# An antibody Fv against a helix-turn-helix protein from Runella

The surface this binder covers is mostly helical. It offers exposed leucines, a glutamate beside an alanine, and a proline followed by an arginine, so nonpolar patches lie close to charges of both signs. It belongs to the transposase helix-turn-helix domain-containing protein from Runella, and the sequence here may represent just one domain.

Target sequence: MNLEMIQRYHDLEADDPKLRRLTGLKRSEFELLHGYFRDAWNAYFAEYTLDGVARLRQASVRKNSIFGDTHDALLFGLIYLNGNLRQDQLATFFGIDQPKASKYLSLIQRILLQVVEATPRAVPKRKLDKFLDMLSK

Starting antibody Fv: VH: QITLKESGPTLVKPTQTLTLTCTVSGFSLTENAVHWIRQPPGKALEWLGVIYRYGFTNYNAAFMSRLTITKDNSKNQVVLTMNNMDPVDTATYYCARSEIETQALDYWGQGTLVTVSS VL: DIQMTQSPSSLSASVGDRVTITCKASQDINIYVAWYQQKPGKAPKLLIYDASTRQTGVPDRFSGSGYGTDFTFTISSLQPEDIATYFCQQTYPPPFTFGQGTKLEIK

Here is the predicted structure of the unmutated complex.
């Protein structure tokens, strides 16, 4: 697996084999899970900041955040869950500093746990047990 | 030996808040989800919402402005709170358990009839 | 939200008859439907999940099938104790909506 370059979902749009290698999911499986993940992600950021601080007014998804595209947020989380990467290695691949990568990873794992528990059918059966085990840690 | 039991008032006046407690035994709230369902007399089952193992919830959109589900894992209790009760909310209220993989309601409480009238 | 449309709303049959109840989902839910039996004055009891898997302890006369949007529940030989209302429920994404129910009576 070539993990040295900054990865974004757009870079994988024409490379289904690489998406599968990085995430463990086929394109159709990734997109199905992404729909539920996006809805939960947007619901969280409508009420809270990355640090969990409640917002005083409703906010839209910010365009200048590191993960403005929720495909990239999901990709980030799935690469971590599928690989044996340390968080600093993953931060390097996405071009973000390690402390911010850690905060995003914690939030992504929590949101993904909510999605998987609410809609386990959005996850391929072959992945469900591993996802539940890793996300509940 | 898995059991769920609903408890709380059986008569509520319009506009009051209903609070029902589901007490569970034979399983852990840290490993299973608990749902609330109601059934108006002679009518269909109506799904209200669910609280999952880690405390997040999903609600039926028709009720989410006035419905809250909470739990206390150490007390084996799940609590339904429904604000601004109306006579149309008269129903038998059930709590039921599901496992993650099936999402089906495999064990139900006996239900409690809540009547909303002056 | 996914709507579950159940038919018929009521049904009268004789002991020994084959009974069929259908449930239609407003969108594709794969096999993810459950069926419940509710006897008068009692809580519902899970009979079938994932379209065709019988819950433990449920007699063989109860079966289910279907995929996508069209689901069928069958009692192969009706018994007197099967008098109940039967409900389907989609179990794919929340909200986990129920069908309207089918009231089954013995002639």
């Amino acid at each position: 697996m070539n993990l040295e370059m900054i990865q974004r979902y757009h870079d994988l749009e024409a490379d289904d084999p690489k998406l599968r290698r990085l995430t463990g999911l086929k394109r159709s499986e990734f997109e199905l899970l992404h729909g539920y993940f996006r809805d939960a992600w947007n619901a969280y950021f409508a009420e809270y900041t990355l640090d969990g601080v409640a917002r005083l007014r409703q906010a839209s998804v910010r365009k200048n955040s590191i993960f403005g595209d929720t495909h990239d947020a999901l990709l980030f989380g799935l690469i971590y869950l599928n690989g044996n990467l340390r968080q600093d290695q993953l931060a390097t691949f996405f071009g973000i500093d390690q402390p911010k990568a850690s905060k995003y990873l914690s939030l992504i794992q929590r949101i993904l746990l909510q999605v998987v528990e609410a809609t386990p059918r959005a996850v391929p059966k072959r992945k469900l047990d591993k996802f539940l085990d890793m996300l509940s840690k | 030996q898995i059991t769920l039991k609903e408890s709380g008032p059986t008569l509520v006046k319009p506009t009051q808040t209903l609070t029902l407690t589901c007490t569970v035994s034979g399983f852990s709230l840290t490993e299973n989800a608990v749902h609330w369902i109601r059934q108006p007399p002679g009518k269909a089952l109506e799904w209200l919402g669910v609280i999952y193992r880690y405390g997040f919830t999903n609600y039926n959109a028709a009720f989410m402005s006035r419905l809250t589900i909470t739990k206390d894992n150490s007390k084996n209790q799940v609590v339904l709170t429904m604000n601004n009760m109306d006579p149309v909310d008269t129903a038998t209220y059930y709590c039921a358990r599901s496992e993650i993989e099936t999402q089906a309601l495999d064990y139900w409480g006996q239900g409690t009839l809540v009547t909303v009238s002056s | 939200d996914i709507q579950m449309t159940q038919s018929p709303s009521s049904l009268s049959a004789s002991v020994g008859d084959r009974v069929t109840i259908t449930c239609k989902a407003s969108q594709d839910i794969n096999i993810y439907v459950a069926w419940y039996q509710q006897k008068p004055g009692k809580a519902p009891k899970l009979l079938i999940y994932d379209a065709s898997t019988r819950q433990t302890g449920v007699p063989d006369r109860f079966s289910g099938s279907g995929y996508g949007t069209d689901f069928t529940f069958t009692i192969s030989s009706l018994q007197p104790e099967d008098i109940a209302t039967y409900f389907c429920q989609q179990t794919y994404p929340p909200p986990f909506t129920f069908g309207q129910g089918t009231k089954l009576e013995i002639k």

Binder residues carry the prefix H: for the heavy chain or L: for the light chain, and residues without a prefix belong to the target. Numbering runs sequentially along each chain and follows no antibody scheme. Every structure here is predicted, and every binding outcome is computed from the modelled interface rather than measured.

At the start, CDR-H2 lies along the helix bearing Leu113, Gln114, Glu117 and Ala118. CDR-H3 reaches Pro120, Arg121 and Leu132, while all three light-chain loops meet at Arg121. Each design makes one replacement in the running best, which is initially the starting Fv.

## The helix from Leu113 to Ala118

With glutamine in place of L:Pro94, the Fv is predicted to bind far worse. The proline, in CDR-L3, rests against Ala118, whereas the glutamine design has no reliable placement on the target. Proline both restricts the backbone and supplies a compact nonpolar surface suited to an alanine methyl group. A flexible, polar glutamine plausibly gives up both advantages.

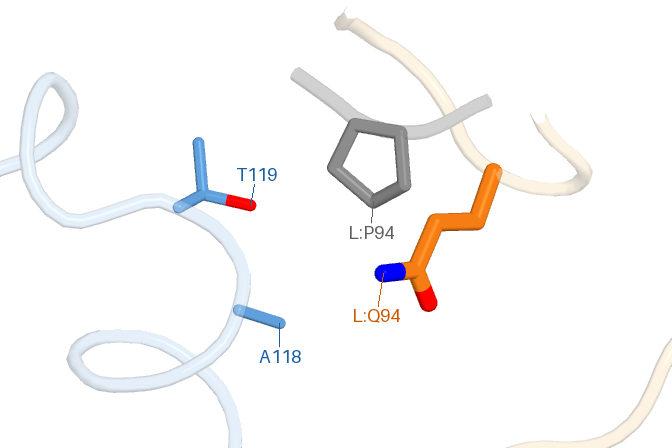
Glutamine (orange) in place of L:Pro94 (gray), with target residues Ala118 and Thr119 in blue. Each close-up shows one of several predicted models, with close polar atoms joined by dashes; the text goes by what most predictions agree on, which may be fewer bonds.

Histidine in place of H:Phe56 is predicted to bind much more weakly than the starting Fv. This CDR-H2 phenylalanine lies across Leu113 and Gln114. With histidine the complex is too uncertain for new contacts to be read. Both side chains are aromatic, but the smaller, more polar imidazole is probably a poorer cover for leucine, and the phenylalanine stays.

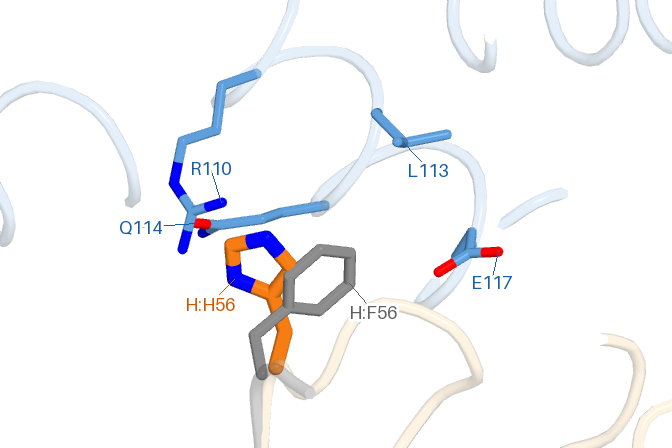
Histidine in place of H:Phe56, overlaid on the earlier pose beside target Arg110, Leu113, Gln114 and Glu117.

## CDR-H3 and the surface around Pro120

The design with tyrosine in place of H:Ile100 is predicted to bind worse. Isoleucine touches Pro120 and Leu132, matching hydrocarbon with hydrocarbon. The prediction gives no dependable arrangement for the tyrosine design, so it is only an inference that a long, flat ring with a polar tip fits this patch less well. Isoleucine is retained.

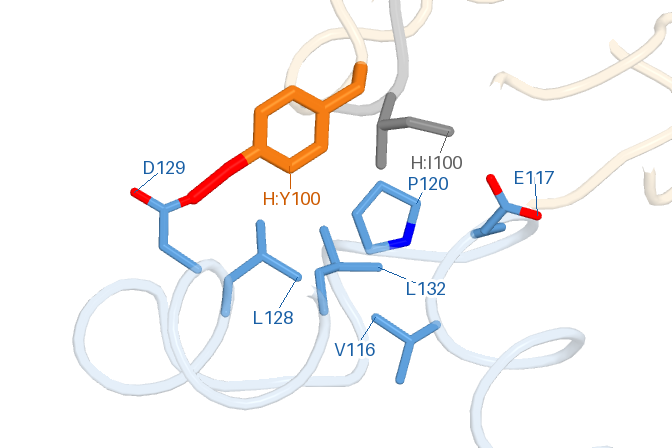
Tyrosine in place of H:Ile100, among target residues including Pro120, Leu128 and Leu132.

Next door, asparagine in place of H:Glu101 is predicted to bind far more weakly. The glutamate is linked to Arg121 by a backbone hydrogen bond, and the asparagine design cannot be positioned with confidence. A backbone contact alone does not explain so large a loss. Asparagine is shorter and uncharged, and it may also favor a different loop shape.

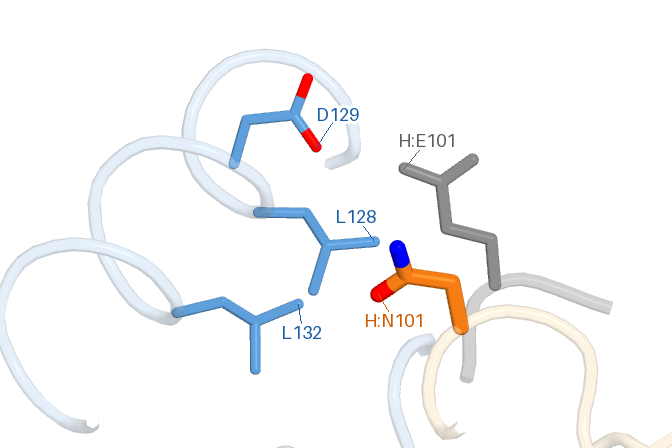
Asparagine in place of H:Glu101, with target Leu128, Asp129 and Leu132.

Tyrosine in place of H:Glu101 is predicted to bind about as well as the running best. It keeps the backbone hydrogen bond to Arg121 and lies against Pro120, Arg121, Lys125 and Leu128. Elsewhere, H:Tyr54 gains a backbone hydrogen bond to Glu117, while H:Arg53 loses its salt bridge to that residue and L:Pro93 loses its packing against Tyr36.

Negative charge is therefore not essential at H:101. Reach may matter more, since glutamate and tyrosine both extend farther than asparagine. The gains and losses appear to cancel, and the starting Fv remains the running best.

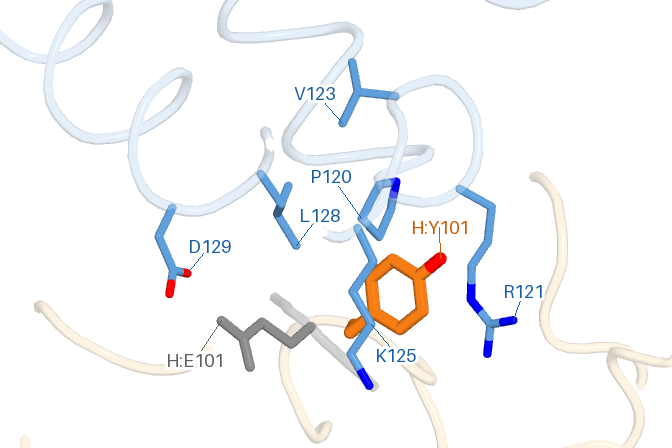
Tyrosine in place of H:Glu101, near target residues including Pro120, Arg121, Lys125 and Leu128.

## Around Glu117 and Ala118

With lysine in place of H:Arg53, the Fv is predicted to bind better. The salt bridge from this CDR-H2 arginine to Glu117 gives way to a backbone hydrogen bond between the lysine and Glu117, and neighboring H:Tyr54 gains one too. Lysine keeps the positive charge on a slimmer end group, which may let the loop settle against the helix. A salt bridge is evidently not always the preferred contact. This design becomes the running best.

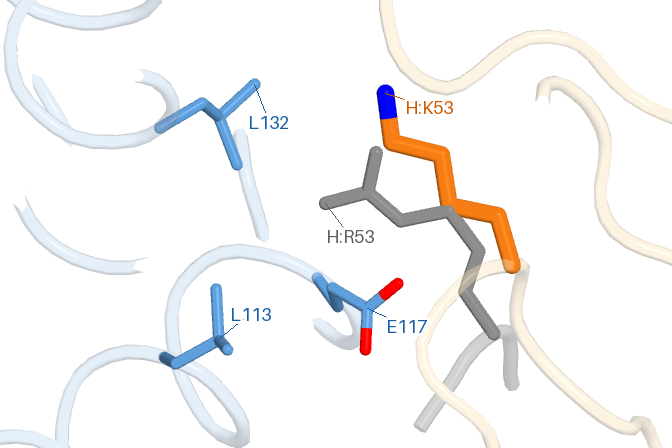
Lysine in place of H:Arg53, with target Leu113, Glu117 and Leu132.

Glycine in place of L:Pro94 is predicted to bind much worse than the new running best. Proline contacts Ala118, but glycine has no side chain to offer, and its design finds no trustworthy binding position. Since glutamine and glycine both fare badly, excess bulk cannot be the whole explanation. The likelier common cause is loss of the proline ring, with its stiffness and nonpolar surface.

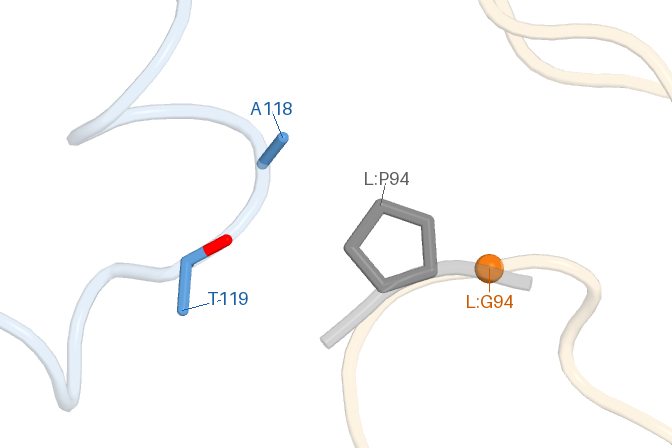
Glycine in place of L:Pro94, beside target Ala118 and Thr119.

The design carrying serine in place of H:Tyr54 is predicted to bind more tightly. In the running best, tyrosine spreads over Leu113, Glu117 and Ser136, with a hydrogen bond to Ser136 and a backbone hydrogen bond to Glu117. Serine gives up Ser136 but keeps the Leu113 contact and the backbone bond, and it adds a further hydrogen bond to Glu117. A hydroxyl held close to the main chain seems well suited to this glutamate.

The changes extend to CDR-H3, where H:Glu101 now forms a salt bridge with Arg121 and presses against Arg121 and Leu128. Meanwhile H:Ile100 leaves Pro120, and the backbone hydrogen bonds from H:Lys53 to Glu117 and from H:Thr102 to Arg121 disappear. The benefit may thus come partly from a resettling of the interface. The running best now carries both H:Lys53 and H:Ser54.

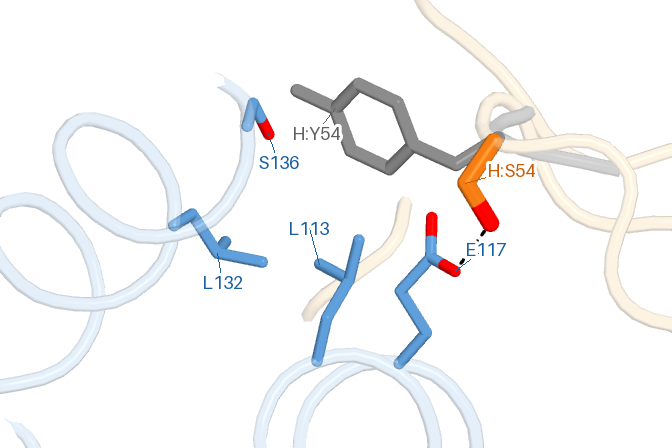
Serine in place of H:Tyr54, with target Leu113, Glu117, Leu132 and Ser136.

## The light chain at Arg121

Aspartate in place of L:Tyr32 is predicted to bind far worse. This CDR-L1 tyrosine lies against Arg121, and with aspartate the docking becomes uncertain. An acid can pair with arginine, but Arg121 already has salt bridges to L:Asp50 and H:Glu101. Another carboxylate probably cannot make up for the broad surface of the ring.

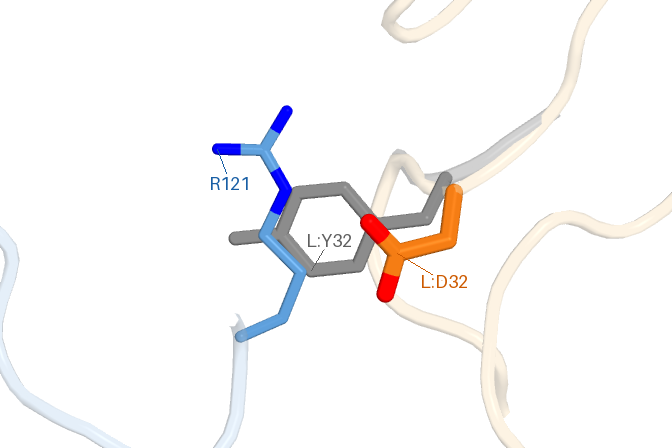
Aspartate in place of L:Tyr32, overlaid on the earlier pose beside target Arg121.

With threonine in place of L:Tyr32, the Fv is predicted to bind much more weakly as well. No credible arrangement emerges to replace the tyrosine's contact with Arg121. Threonine is neutral and has a hydroxyl, so crowding of negative charges cannot explain both results. Together they suggest that the arginine needs a large, flat neighbor here, and tyrosine is kept.

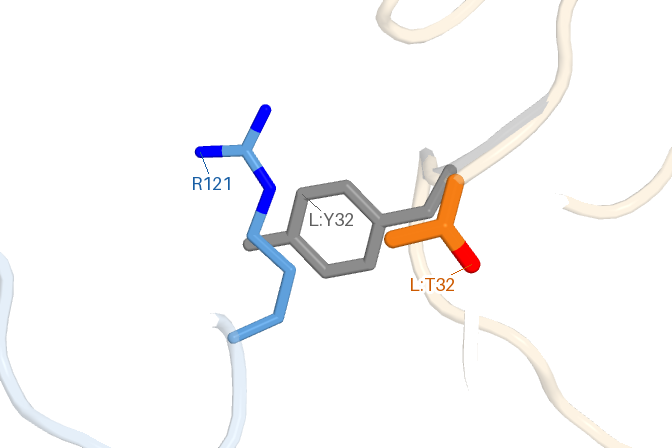
Threonine in place of L:Tyr32, superimposed on the earlier pose with target Arg121.

Leucine in place of L:Tyr92 leaves predicted binding essentially unchanged. The CDR-L3 tyrosine touches Thr119 and Arg121, while leucine retains only Arg121. A sizeable aliphatic side chain apparently serves about as well as a ring at this position, and the Thr119 contact seems dispensable. With no clear gain, the running best keeps its tyrosine.

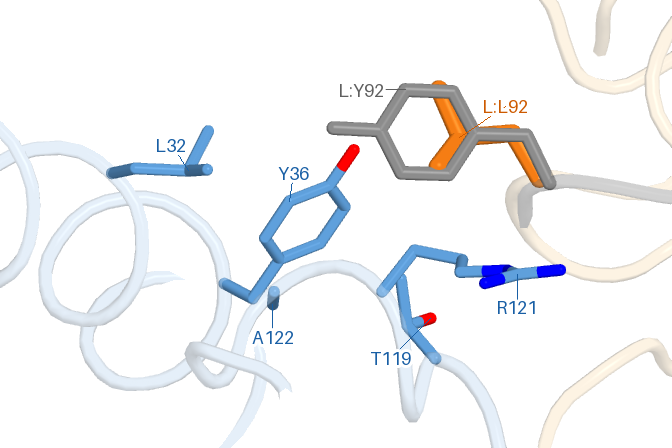
Leucine in place of L:Tyr92, with target Leu32, Tyr36, Thr119, Arg121 and Ala122.

## Across the site, from Glu117 to Leu132

The design with methionine in place of H:Tyr52 is predicted to bind far more weakly. Methionine contacts Glu117 and Ala118 just as the CDR-H2 tyrosine does, yet the Fv shifts on the target, and H:Glu101 loses its salt bridge and packing with Arg121. The rigid ring may set the binder's orientation in a way that a flexible chain cannot. Keeping the same local neighbors does not guarantee that distant contacts survive.

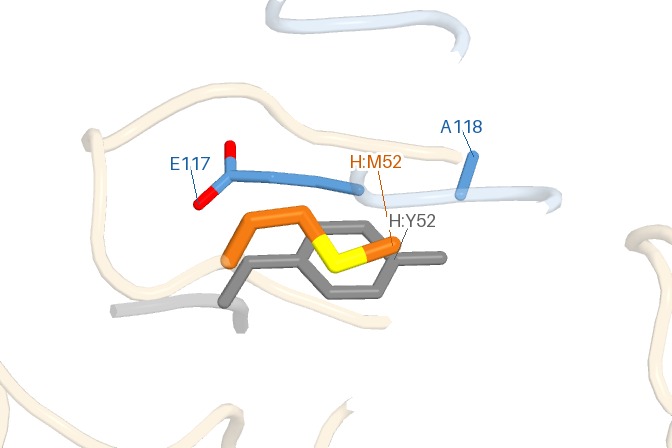
Methionine in place of H:Tyr52, beside target Glu117 and Ala118.

Glutamine in place of L:Pro93 is predicted to bind much worse. In the running best this CDR-L3 proline only grazes Tyr36 and Thr119, and glutamine merely brushes Arg121, so the local contacts explain little. On the other chain, however, H:Glu101 loses its backbone hydrogen bond, packing and salt bridge with Arg121. The proline, which stays, may hold a loop shape that lets both chains engage the arginine.

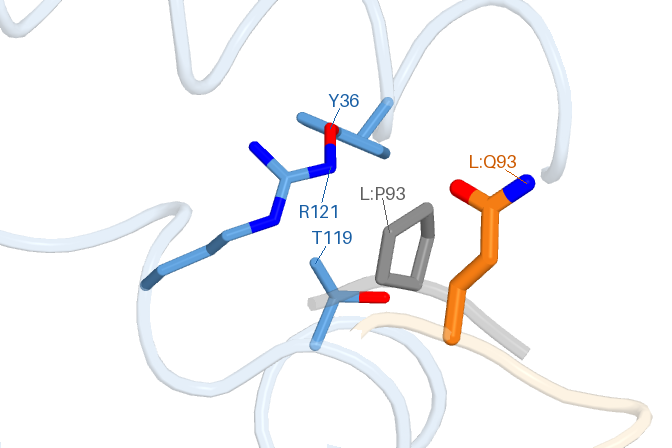
Glutamine in place of L:Pro93, with target Tyr36, Thr119 and Arg121.

With histidine in place of H:Ile100, the Fv is predicted to bind far worse. Isoleucine at this stage leans on Leu132, whereas the histidine design yields no convincing complex. Tyrosine and histidine each bring a flat ring with polar atoms, and both results are consistent with a preference for branched hydrocarbon against this leucine.

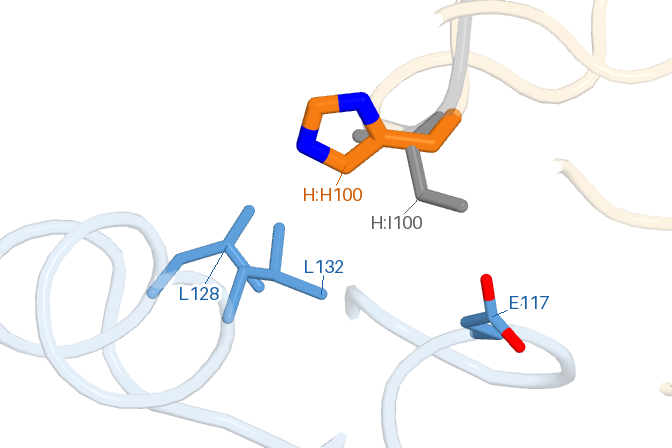
Histidine in place of H:Ile100, overlaid on the earlier pose with target Glu117, Leu128 and Leu132.

Alanine in place of H:Ser54 is predicted to bind much more weakly. Serine touches Leu113 and hydrogen-bonds to Glu117. Alanine lacks only the hydroxyl, yet its design cannot be placed reliably. Serine's advantage over tyrosine is therefore unlikely to come from small size alone, and probably depends on a hydroxyl at a suitable distance from Glu117.

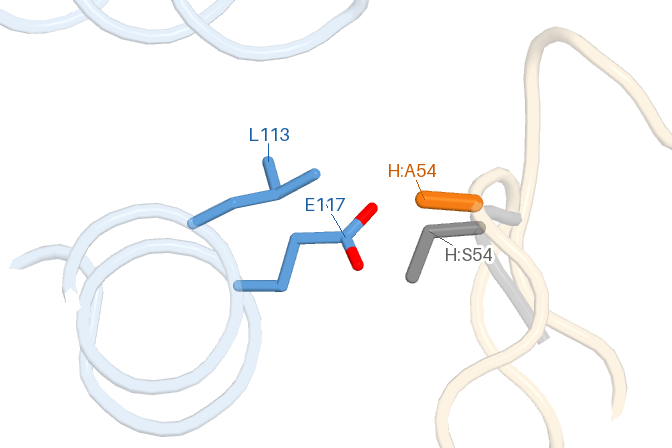
Alanine in place of H:Ser54, beside target Leu113 and Glu117.

The design with glutamate in place of H:Tyr52 is predicted to bind far worse. Tyrosine covers Glu117 and Ala118, while the glutamate design has no well-defined position. Repulsion from Glu117 may contribute, but neutral methionine also fares badly, so loss of the ring is the inference that fits both replacements.

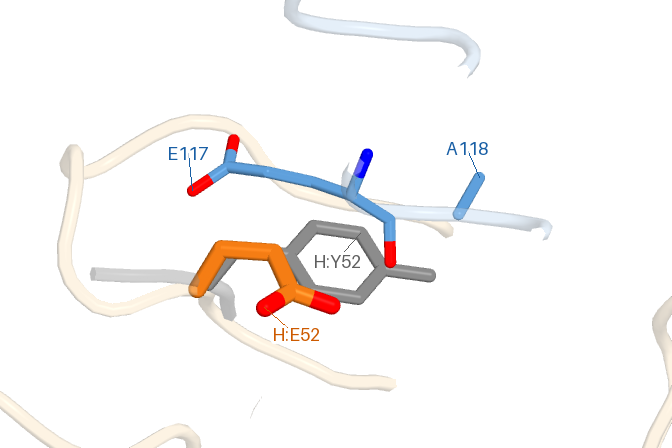
Glutamate in place of H:Tyr52, superimposed on the earlier pose with target Glu117 and Ala118.

## The interface as a whole

The best design overall has lysine in place of H:Arg53 and serine in place of H:Tyr54. It is predicted to bind far better than the starting Fv, and its interface is modelled with confidence.

Final sequence: VH: QITLKESGPTLVKPTQTLTLTCTVSGFSLTENAVHWIRQPPGKALEWLGVIYKSGFTNYNAAFMSRLTITKDNSKNQVVLTMNNMDPVDTATYYCARSEIETQALDYWGQGTLVTVSS VL: DIQMTQSPSSLSASVGDRVTITCKASQDINIYVAWYQQKPGKAPKLLIYDASTRQTGVPDRFSGSGYGTDFTFTISSLQPEDIATYFCQQTYPPPFTFGQGTKLEIK

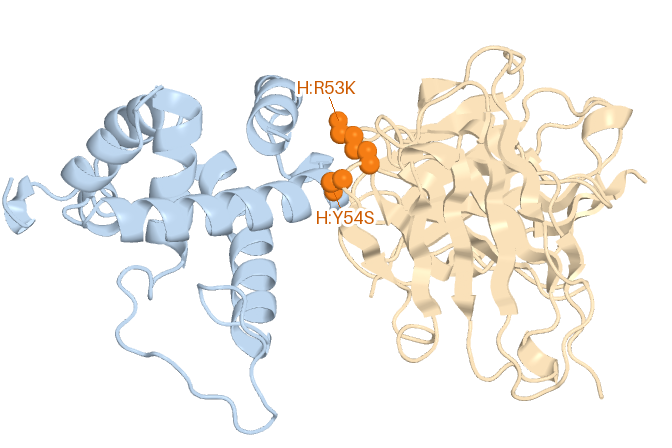
The whole final complex, with the target in pale blue, the binder in pale orange, and the changed side chains H:Lys53 and H:Ser54 as orange spheres.

Along the helix bearing Glu117, the predictions favor a short hydrogen-bonding side chain flanked by aromatic rings. H:Ser54 bonds to Glu117, H:Tyr52 covers Glu117 and Ala118, and H:Phe56 covers Arg110, Leu113 and Gln114. Lysine is preferred to arginine at H:53, although it makes no notable contact in the final complex. H:Gln103, never varied, hydrogen-bonds to the backbone of Glu117 and Ala118.

Around Arg121, they favor broad side chains combined with acidic partners. L:Tyr32 supplies a ring, L:92 accepts tyrosine or leucine, and the unvaried L:Asp50 forms a salt bridge. H:Glu101 pairs with both Arg121 and Lys125 in the final complex, though tyrosine does about as well there in the starting Fv. Nearby, H:Ile100 gives Leu132 an aliphatic partner, and the prolines at L:93 and L:94 probably shape CDR-L3.

The predictions argue against replacing either proline, removing the rings at H:52 or L:32, putting polar rings at H:56 or H:100, shortening H:101 to asparagine, or taking the hydroxyl away from H:Ser54.